Antibody Fv design against a Microbacterium nuclease

The starting design is an antibody Fv that sits on a Microbacterium nuclease mainly through its heavy-chain loops. Nothing was assayed; all structures and effects on binding are a model's predictions.

Target sequence: MSRTISSTVHPIQRCMASANPAAWWDGLVSRVDGAEVSIVLLNGETVLVRVVGPTVDIAAGEPVGYHPVAELLSASAILTTARVA

Starting design: VH: EVQLVQSGAEVKKPGASVKVSCKASGYDITRYATHWVRQAPGQGLEWIGGIIIGAGAAKYRQKFQGRVTMTADTSTSTVYMELSSLRSEDTAVYYCARKAFMESGDGFVRMLYVWGQGTLVTVSS VL: DVQVTQSPSSLSASVGDRVTITCRSSQSSLDSDGISYMSWYLHKPGKAPQLLIYEHSNRVSGVPDRFSGSGSGTDFTLTISSLQPEDFATYYCMQHSAYSYTFGQGTKVEIK

In silico complex, binder last:
């Protein structure tokens, strides 16, 4: 057990993501700037999300998933709420 | 609905190259990494590598480094694996597979969940 | 390089039997992401591999309850509590990190 679920994540968000697994965006963190996290998607586009909560466990270069419907950012160390900026 | 459909069987001579196609439907191939796995006769499954199309990043198992290239054509929703300098040991069924995010108790993980039907490549004369 | 050793290579069993397959991974990790997980696949001739269990013990939706995974550290087990006719297949464990996968050599489960 090595990952944290942020207290900002409501159980219904996890249910929404599990019900719509096709909506995940796969990408890499390109930049962390305070609460803002830039993600380069697999199609080459960059998406800026604002994390609700701490970003200390999110590193540049790491692979992440973003679920835009459920507003979830799934990183290696943390599952957290994030909204498109 | 989500499907991967691969090209037909191929027969190649030693030293040639083969390019296997994997046509995706029901999703956008630029948003999911695609991986390739093979099974030689009488052998187990062997991961070859994976590609992240839009980022231009690929990771190959070391034994294939220098002989394998993975590419895509987004206009036809097709991913390709090309294996060069073929030898008889490369005779195998080649599968493409796509990751899916699967729920675990502490988050979501990427697993190879959607698979193509396989493509037999025979290397001989 | 991560190595994954599966045991046994094959077994013979009857419908209704309890079947246990084990995997042992090397303790070395090649990926700086740090955490490696064990998954289990079912593979039948002429079919694509099918994911059964991921992250040691999580059953994929739709996989029957008779399949269970367990284990920790380097030792992992797939158990089929009551073997059914459709369960005769080759089973693979697979250790994965963010971008790489290593399969065990497989366990063929045959009708006795």
């Amino acid at each position: 057990m090595s990952r944290t679920i942020s207290s900002t994540v409501h159980p219904i968000q996890r249910c929404m993501a599990s019900a719509n697994p096709a909506a995940w965006w796969d990408g890499l963190v390109s930049r962390v700037d305070g609460a803002e996290v830039s993600i380069v998607l697999l199609n080459g586009e960059t998406v800026l999300v604002r994390v609700v909560g701490p970003t200390v466990d999110i590193a540049a270069g790491e692979p992440v998933g973003y679920h835009p419907v459920a507003e979830l950012l799934s990183a290696s160390a943390i599952l957290t709420t994030a909204r498109v900026a | 609905e989500v499907q991967l459909v691969q090209s037909g069987a191929e027969v190649k001579k030693p030293g040639a190259s083969v390019k296997v196609s994997c046509k995706a439907s029901g999703y956008d191939i630029t948003r999911y990494a695609t991986h390739w796995v093979r099974q030689a006769p009488g052998q187990g499954l062997e991961w070859i590598g994976g590609i992240i199309i839009g980022a231009g990043a690929a990771k190959y198992r070391q034994k294939f480094q220098g002989r394998v290239t993975m590419t895509a054509d987004t206009s036809t929703s097709t991913v390709y694996m090309e294996l060069s300098s073929l030898r008889s040991e490369d005779t195998a069924v080649y599968y493409c597979a796509r990751k899916a995010f699967m729920e675990s108790g502490d988050g979501f993980v990427r697993m190879l969940y959607v698979w193509g039907q396989g493509t037999l490549v025979t290397v001989s004369s | 390089d991560v190595q994954v050793t599966q045991s046994p290579s094959s077994l013979s069993a009857s419908v209704g039997d309890r079947v246990t397959i084990t995997c042992r991974s090397s303790q070395s990790s090649l990926d700086s992401d740090g955490i490696s997980y064990m998954s289990w696949y079912l593979h039948k001739p002429g079919k694509a591999p099918q994911l059964l269990i991921y992250e040691h013990s999580n059953r994929v939706s739709g996989v029957p309850d008779r399949f269970s995974g367990s284990g920790s550290g380097t030792d992992f087990t797939l158990t089929i509590s009551s073997l059914q006719p459709e369960d005769f297949a080759t089973y693979y464990c697979m250790q994965h990190s963010a971008y790489s996968y290593t399969f065990g050599q497989g366990t063929k489960v045959e009708i006795k």

HC and LC mark the binder's heavy and light chains, and residues without a chain label belong to the target. Numbering is sequential along each chain.

In CDR-H3, HC Phe101 lies against Trp24, Asp26 and Gly65, and HC Phe108 against Ala17, Trp24 and Leu79. Salt bridges join HC Glu103 to Arg14, HC Asp106 to Arg3 and HC Arg110 to Asp26. CDR-H1 and CDR-H2 form backbone hydrogen bonds with the loop carrying Leu42 and Asn43. This design is the first baseline.

Trial 1. HC Val109Ala with LC Tyr37Phe is predicted to impair binding. Both original residues only graze Arg3, and the variant cannot be placed reliably, so the contacts do not explain the loss.

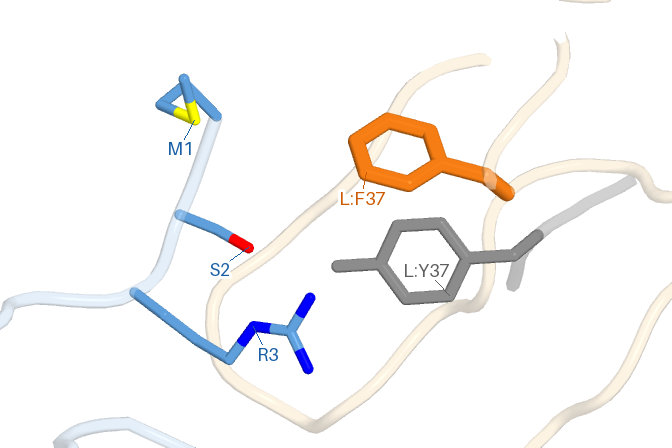
LC Tyr37Phe overlaid on the baseline pose near Met1, Ser2 and Arg3, with the old side chain gray, the new one orange and target residues blue. Dashes in these pictures mark polar contacts in a single prediction; the text goes by what most predictions agree on, which may be fewer bonds.

Trial 2. HC Arg31Leu, Gly54Leu, Phe108Leu and Val109Trp together rank worse. The substitutions remove the arginine that pairs with Glu45 and the aromatic ring that rests on Trp24. Either could matter, but the new pose is too uncertain to tell.

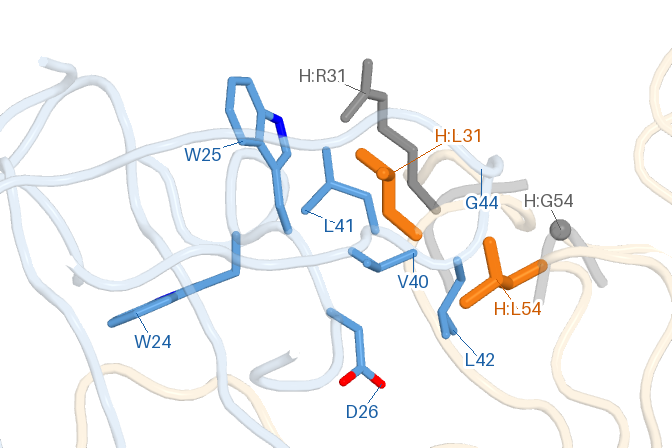
HC Arg31Leu and Gly54Leu, with Trp24, Trp25 and Leu42.

Trial 3. A variant carrying HC Tyr32Arg, Ala55Leu, Glu103Gln and Asp106Tyr is predicted to bind more weakly. It gives up the tyrosine that hydrogen-bonds to the Ala22 and Trp24 backbone, along with the charges facing Arg14 and Arg3. No dependable pose emerges, and the cause stays open.

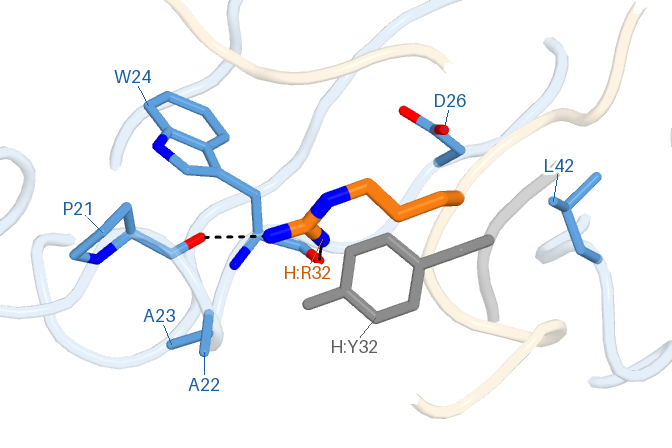
HC Tyr32Arg, with Pro21, Ala22 and Trp24.

Trial 4. HC Phe101Ala plus Asp106Phe ranks worse. Alanine probably cannot cover Trp24 and Gly65 as the ring does, and phenylalanine may be too bulky beside Arg3. Both are inferences from the baseline, since the variant's placement is uncertain.

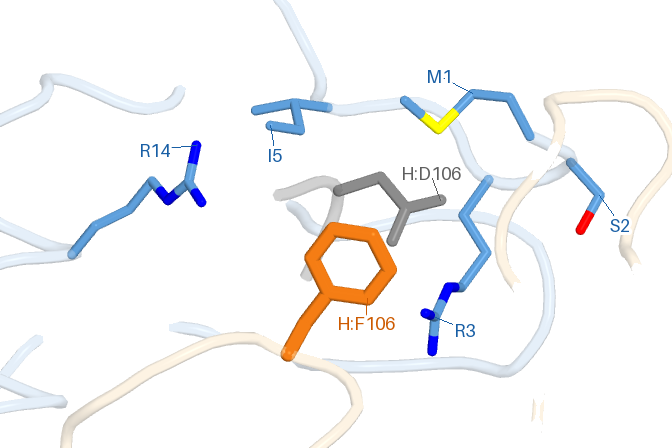
HC Asp106Phe overlaid on the baseline pose near Met1, Arg3 and Ile5.

Trial 5. HC Ala33Ser, Ala55Leu and Phe108Trp with LC Asp31Asn are predicted to improve binding greatly. HC Trp108 keeps the old ring's contacts and the backbone hydrogen bond to Ser74, while also reaching Arg14 and Leu72. HC Leu55 adds packing against Leu42. HC Ser33 only brushes the target and LC Asn31 makes no lasting contact, so fuller hydrophobic packing is the likely reason, though no substitution is isolated. All four enter the baseline.

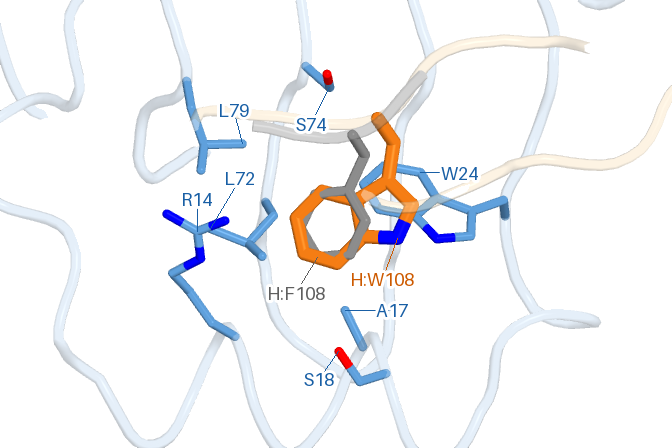
HC Phe108Trp, with Arg14, Ala17, Trp24, Leu72 and Leu79.

Trial 6. With HC Thr30Lys and Val109Ile, the design ranks far worse. HC Thr30 rests against Asn43 and shares a backbone hydrogen bond with it, whereas HC Val109 merely skims Arg3. A long lysine may disturb the fit at Asn43, but there is no reliable pose to confirm it.

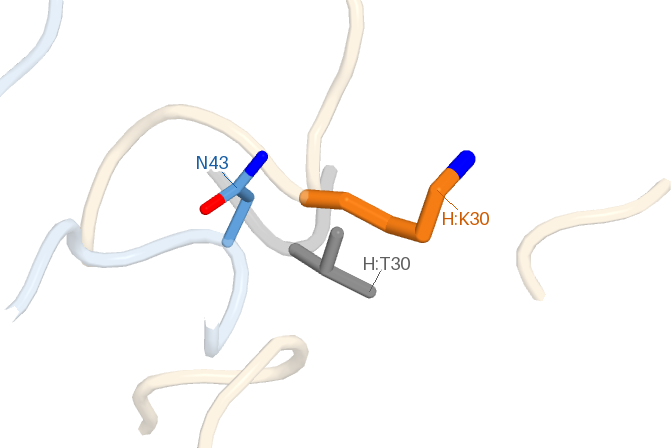
HC Thr30Lys beside Asn43.

Trial 7. HC Leu55Ala, Gly105Pro, Asp106Ser and Trp108Phe are predicted to impair binding severely. HC Ala55 lets go of Leu42, and HC Phe108 no longer packs against Arg14 or Leu72. HC Pro105 lacks the backbone bond to Arg14 here, and HC Ser106 touches Arg3 without a salt bridge. Undoing the packing gained in trial 5 plausibly contributes.

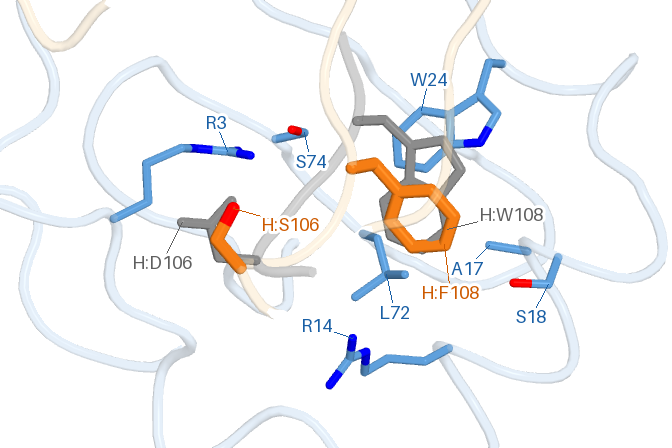
HC Trp108Phe and Asp106Ser, with Arg3, Arg14, Trp24 and Leu72.

Trial 8. The pair HC Gly105Pro and Asp106Gly ranks better. HC Pro105 keeps the backbone hydrogen bond to Arg14, while HC Gly106 gives up the Arg3 salt bridge and the packing on Ser2, Arg3 and Ile5. These contacts do not explain a gain; a rigid proline beside a flexible glycine may suit the loop's turn. Both substitutions join the baseline.

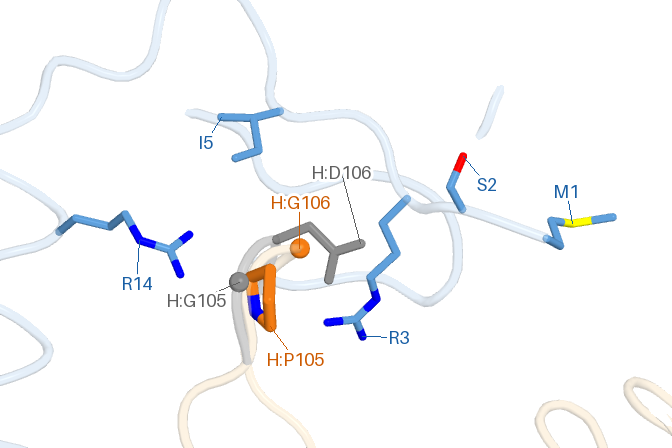
HC Gly105Pro and Asp106Gly, with Ser2, Arg3, Ile5 and Arg14.

Trial 9. HC Ile52Met with Ile53Pro leaves predicted binding about the same. Methionine lies against Leu42 as isoleucine does, and neither residue at HC position 53 holds a contact with the target. The baseline is kept without them.

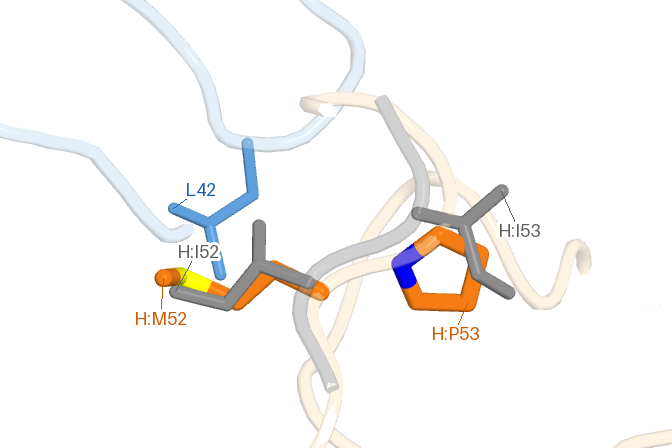
HC Ile52Met and Ile53Pro near Leu42.

Trial 10. Combining HC Phe101Ser, Glu103Asp, Gly106Trp and Trp108Tyr gives a design predicted to bind far more weakly. HC Ser101 loses the packing around Trp24, and the shorter HC Asp103 forms neither the Arg14 salt bridge nor the Ser18 hydrogen bond. HC Tyr108 leaves Ala17, Leu72 and Leu79 and bonds to Asp26. New packing of HC Trp106 on Arg3 apparently does not compensate.

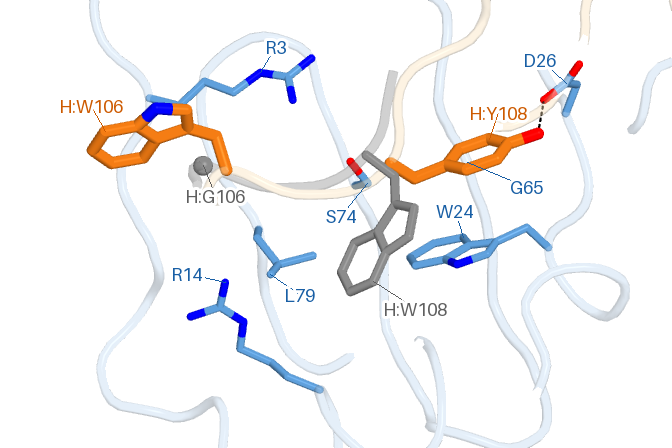
HC Trp108Tyr and Gly106Trp, with Arg3, Trp24, Asp26 and Ser74.

Trial 11. HC Phe101Tyr and Ser104Asp rank far worse. The tyrosine gains a hydrogen bond to Asp26 and the aspartate a salt bridge to Arg3. However, the ring stops packing on Trp25 and Asp26, and HC Arg110 also loses its packing on Asp26. The added hydroxyl may upset a close fit, though the aspartate could share responsibility.

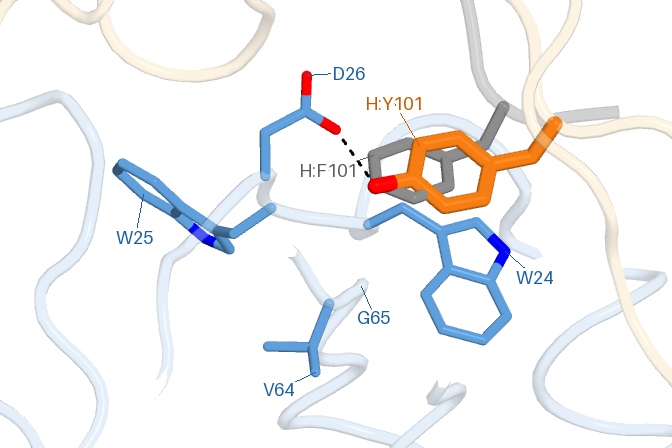
HC Phe101Tyr, with Trp24, Trp25, Asp26 and Gly65.

Trial 12. HC Gly54Glu with Arg110Trp is predicted to impair binding sharply. Tryptophan lies against Trp25, Asp26 and Gly65 but lacks the arginine's salt bridge to Asp26 and hydrogen bond to the Val64 backbone; HC Lys99 pairs with Asp26 instead. HC Glu54 adds contact from Leu42 to Gly44, while HC Leu55 moves from Leu42 to Val40 and HC Phe101 loses Trp25 and Asp26. Both new side chains seem to displace useful neighbors.

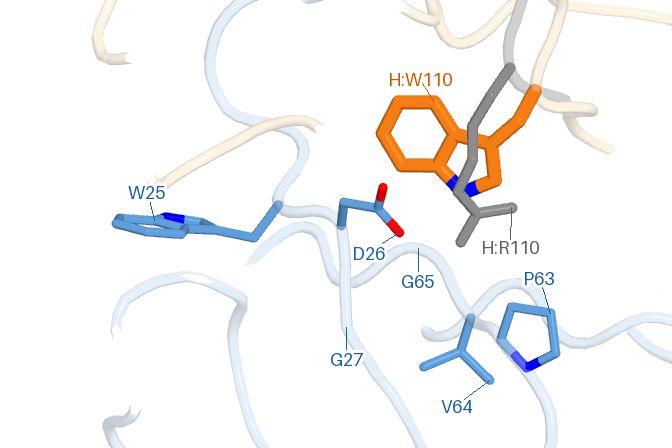
HC Arg110Trp, with Trp25, Asp26, Val64 and Gly65.

Trial 13. The design with HC Gly54Ser and Gly107Ser ranks far worse. HC Ser54 adds a hydrogen bond to the Leu42 backbone, and HC Ser107 bonds to Arg3 and Ser74. Yet HC Leu55 again comes off Leu42, and HC Pro105 loses its bond to Arg14. Even small side chains may distort the loops here.

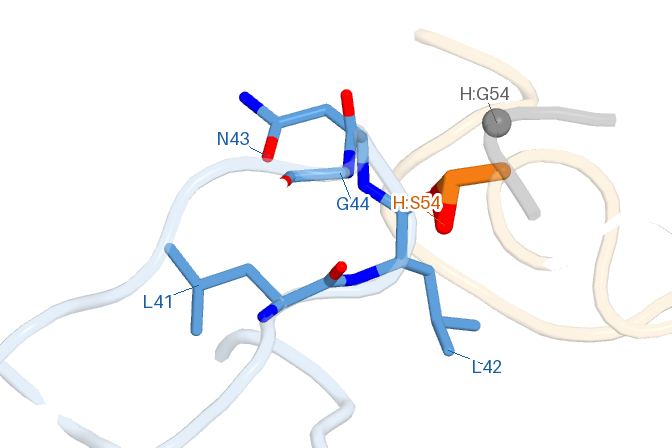
HC Gly54Ser, with Leu42, Asn43 and Gly44.

Trial 14. With HC Gly107Asp and LC Leu30Pro, the Fv is predicted to bind much more weakly. HC Gly107 lightly touches Arg3, Arg14, Ser74 and Leu79, and LC Leu30 just reaches Met1. Aspartate may crowd that space, or proline may reshape CDR-L1; the variant has no trustworthy pose to check.

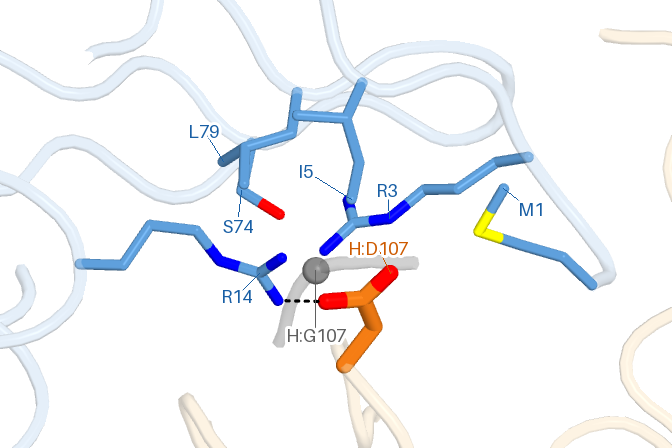
HC Gly107Asp, with Arg3, Arg14, Ser74 and Leu79.

Trial 15. HC Ser104Gly, Gly107Ala, Trp108Phe and Val109Ala rank far worse. The binder shifts, with HC Ala107 against Arg3 and HC Phe108 falling short of Leu72. Arg14 keeps its backbone bond at HC position 104 but loses the HC Glu103 salt bridge and the HC Pro105 hydrogen bond. HC Arg110 also comes near Arg3, where the like charges probably repel.

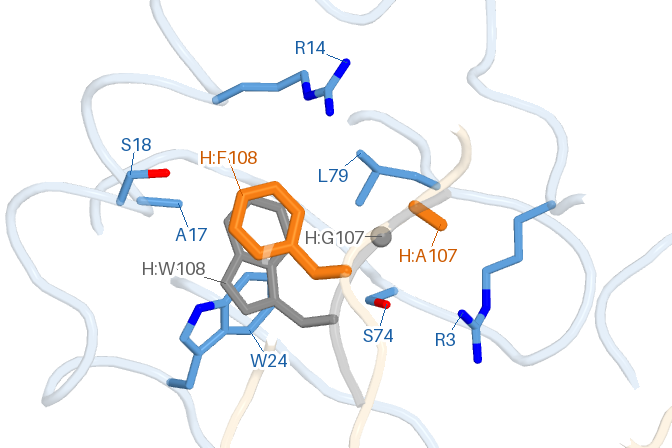
HC Trp108Phe and Gly107Ala, with Arg3, Arg14, Trp24 and Leu79.

The best design is the baseline from trial 8, carrying HC Ala33Ser, Ala55Leu, Gly105Pro, Asp106Gly and Phe108Trp with LC Asp31Asn. It ranks far better than the start, and its interface is predicted with confidence.

Final design: VH: EVQLVQSGAEVKKPGASVKVSCKASGYDITRYSTHWVRQAPGQGLEWIGGIIIGLGAAKYRQKFQGRVTMTADTSTSTVYMELSSLRSEDTAVYYCARKAFMESPGGWVRMLYVWGQGTLVTVSS VL: DVQVTQSPSSLSASVGDRVTITCRSSQSSLNSDGISYMSWYLHKPGKAPQLLIYEHSNRVSGVPDRFSGSGSGTDFTLTISSLQPEDFATYYCMQHSAYSYTFGQGTKVEIK

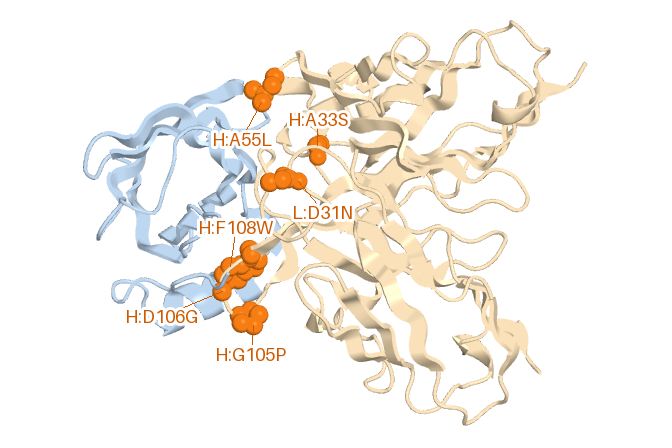
The final complex, with the target pale blue, the binder pale orange and side chains that differ from the start as orange spheres.

The predictions favor an aromatic center in CDR-H3: tryptophan at HC 108 spanning Arg14, Ala17, Trp24, Leu72 and Leu79, and phenylalanine at HC 101 over Trp24 to Asp26. Around it they favor glutamate at HC 103 for Arg14 and Ser18, arginine at HC 110 for Asp26 and the Val64 backbone, and proline followed by glycine at HC 105 and 106. Leu42 suits hydrophobic partners, leucine at HC 55 and isoleucine or methionine at HC 52, while HC Thr30 and Arg31 cover Asn43 and Trp25.

They disfavor smaller side chains at the aromatic positions, loss of the salt bridges to Arg14 and Asp26, and replacement of HC Gly54 or Gly107. Designs that gain polar contacts while losing established packing also rank worse. Every trial changes several residues, so each single-position preference remains an inference.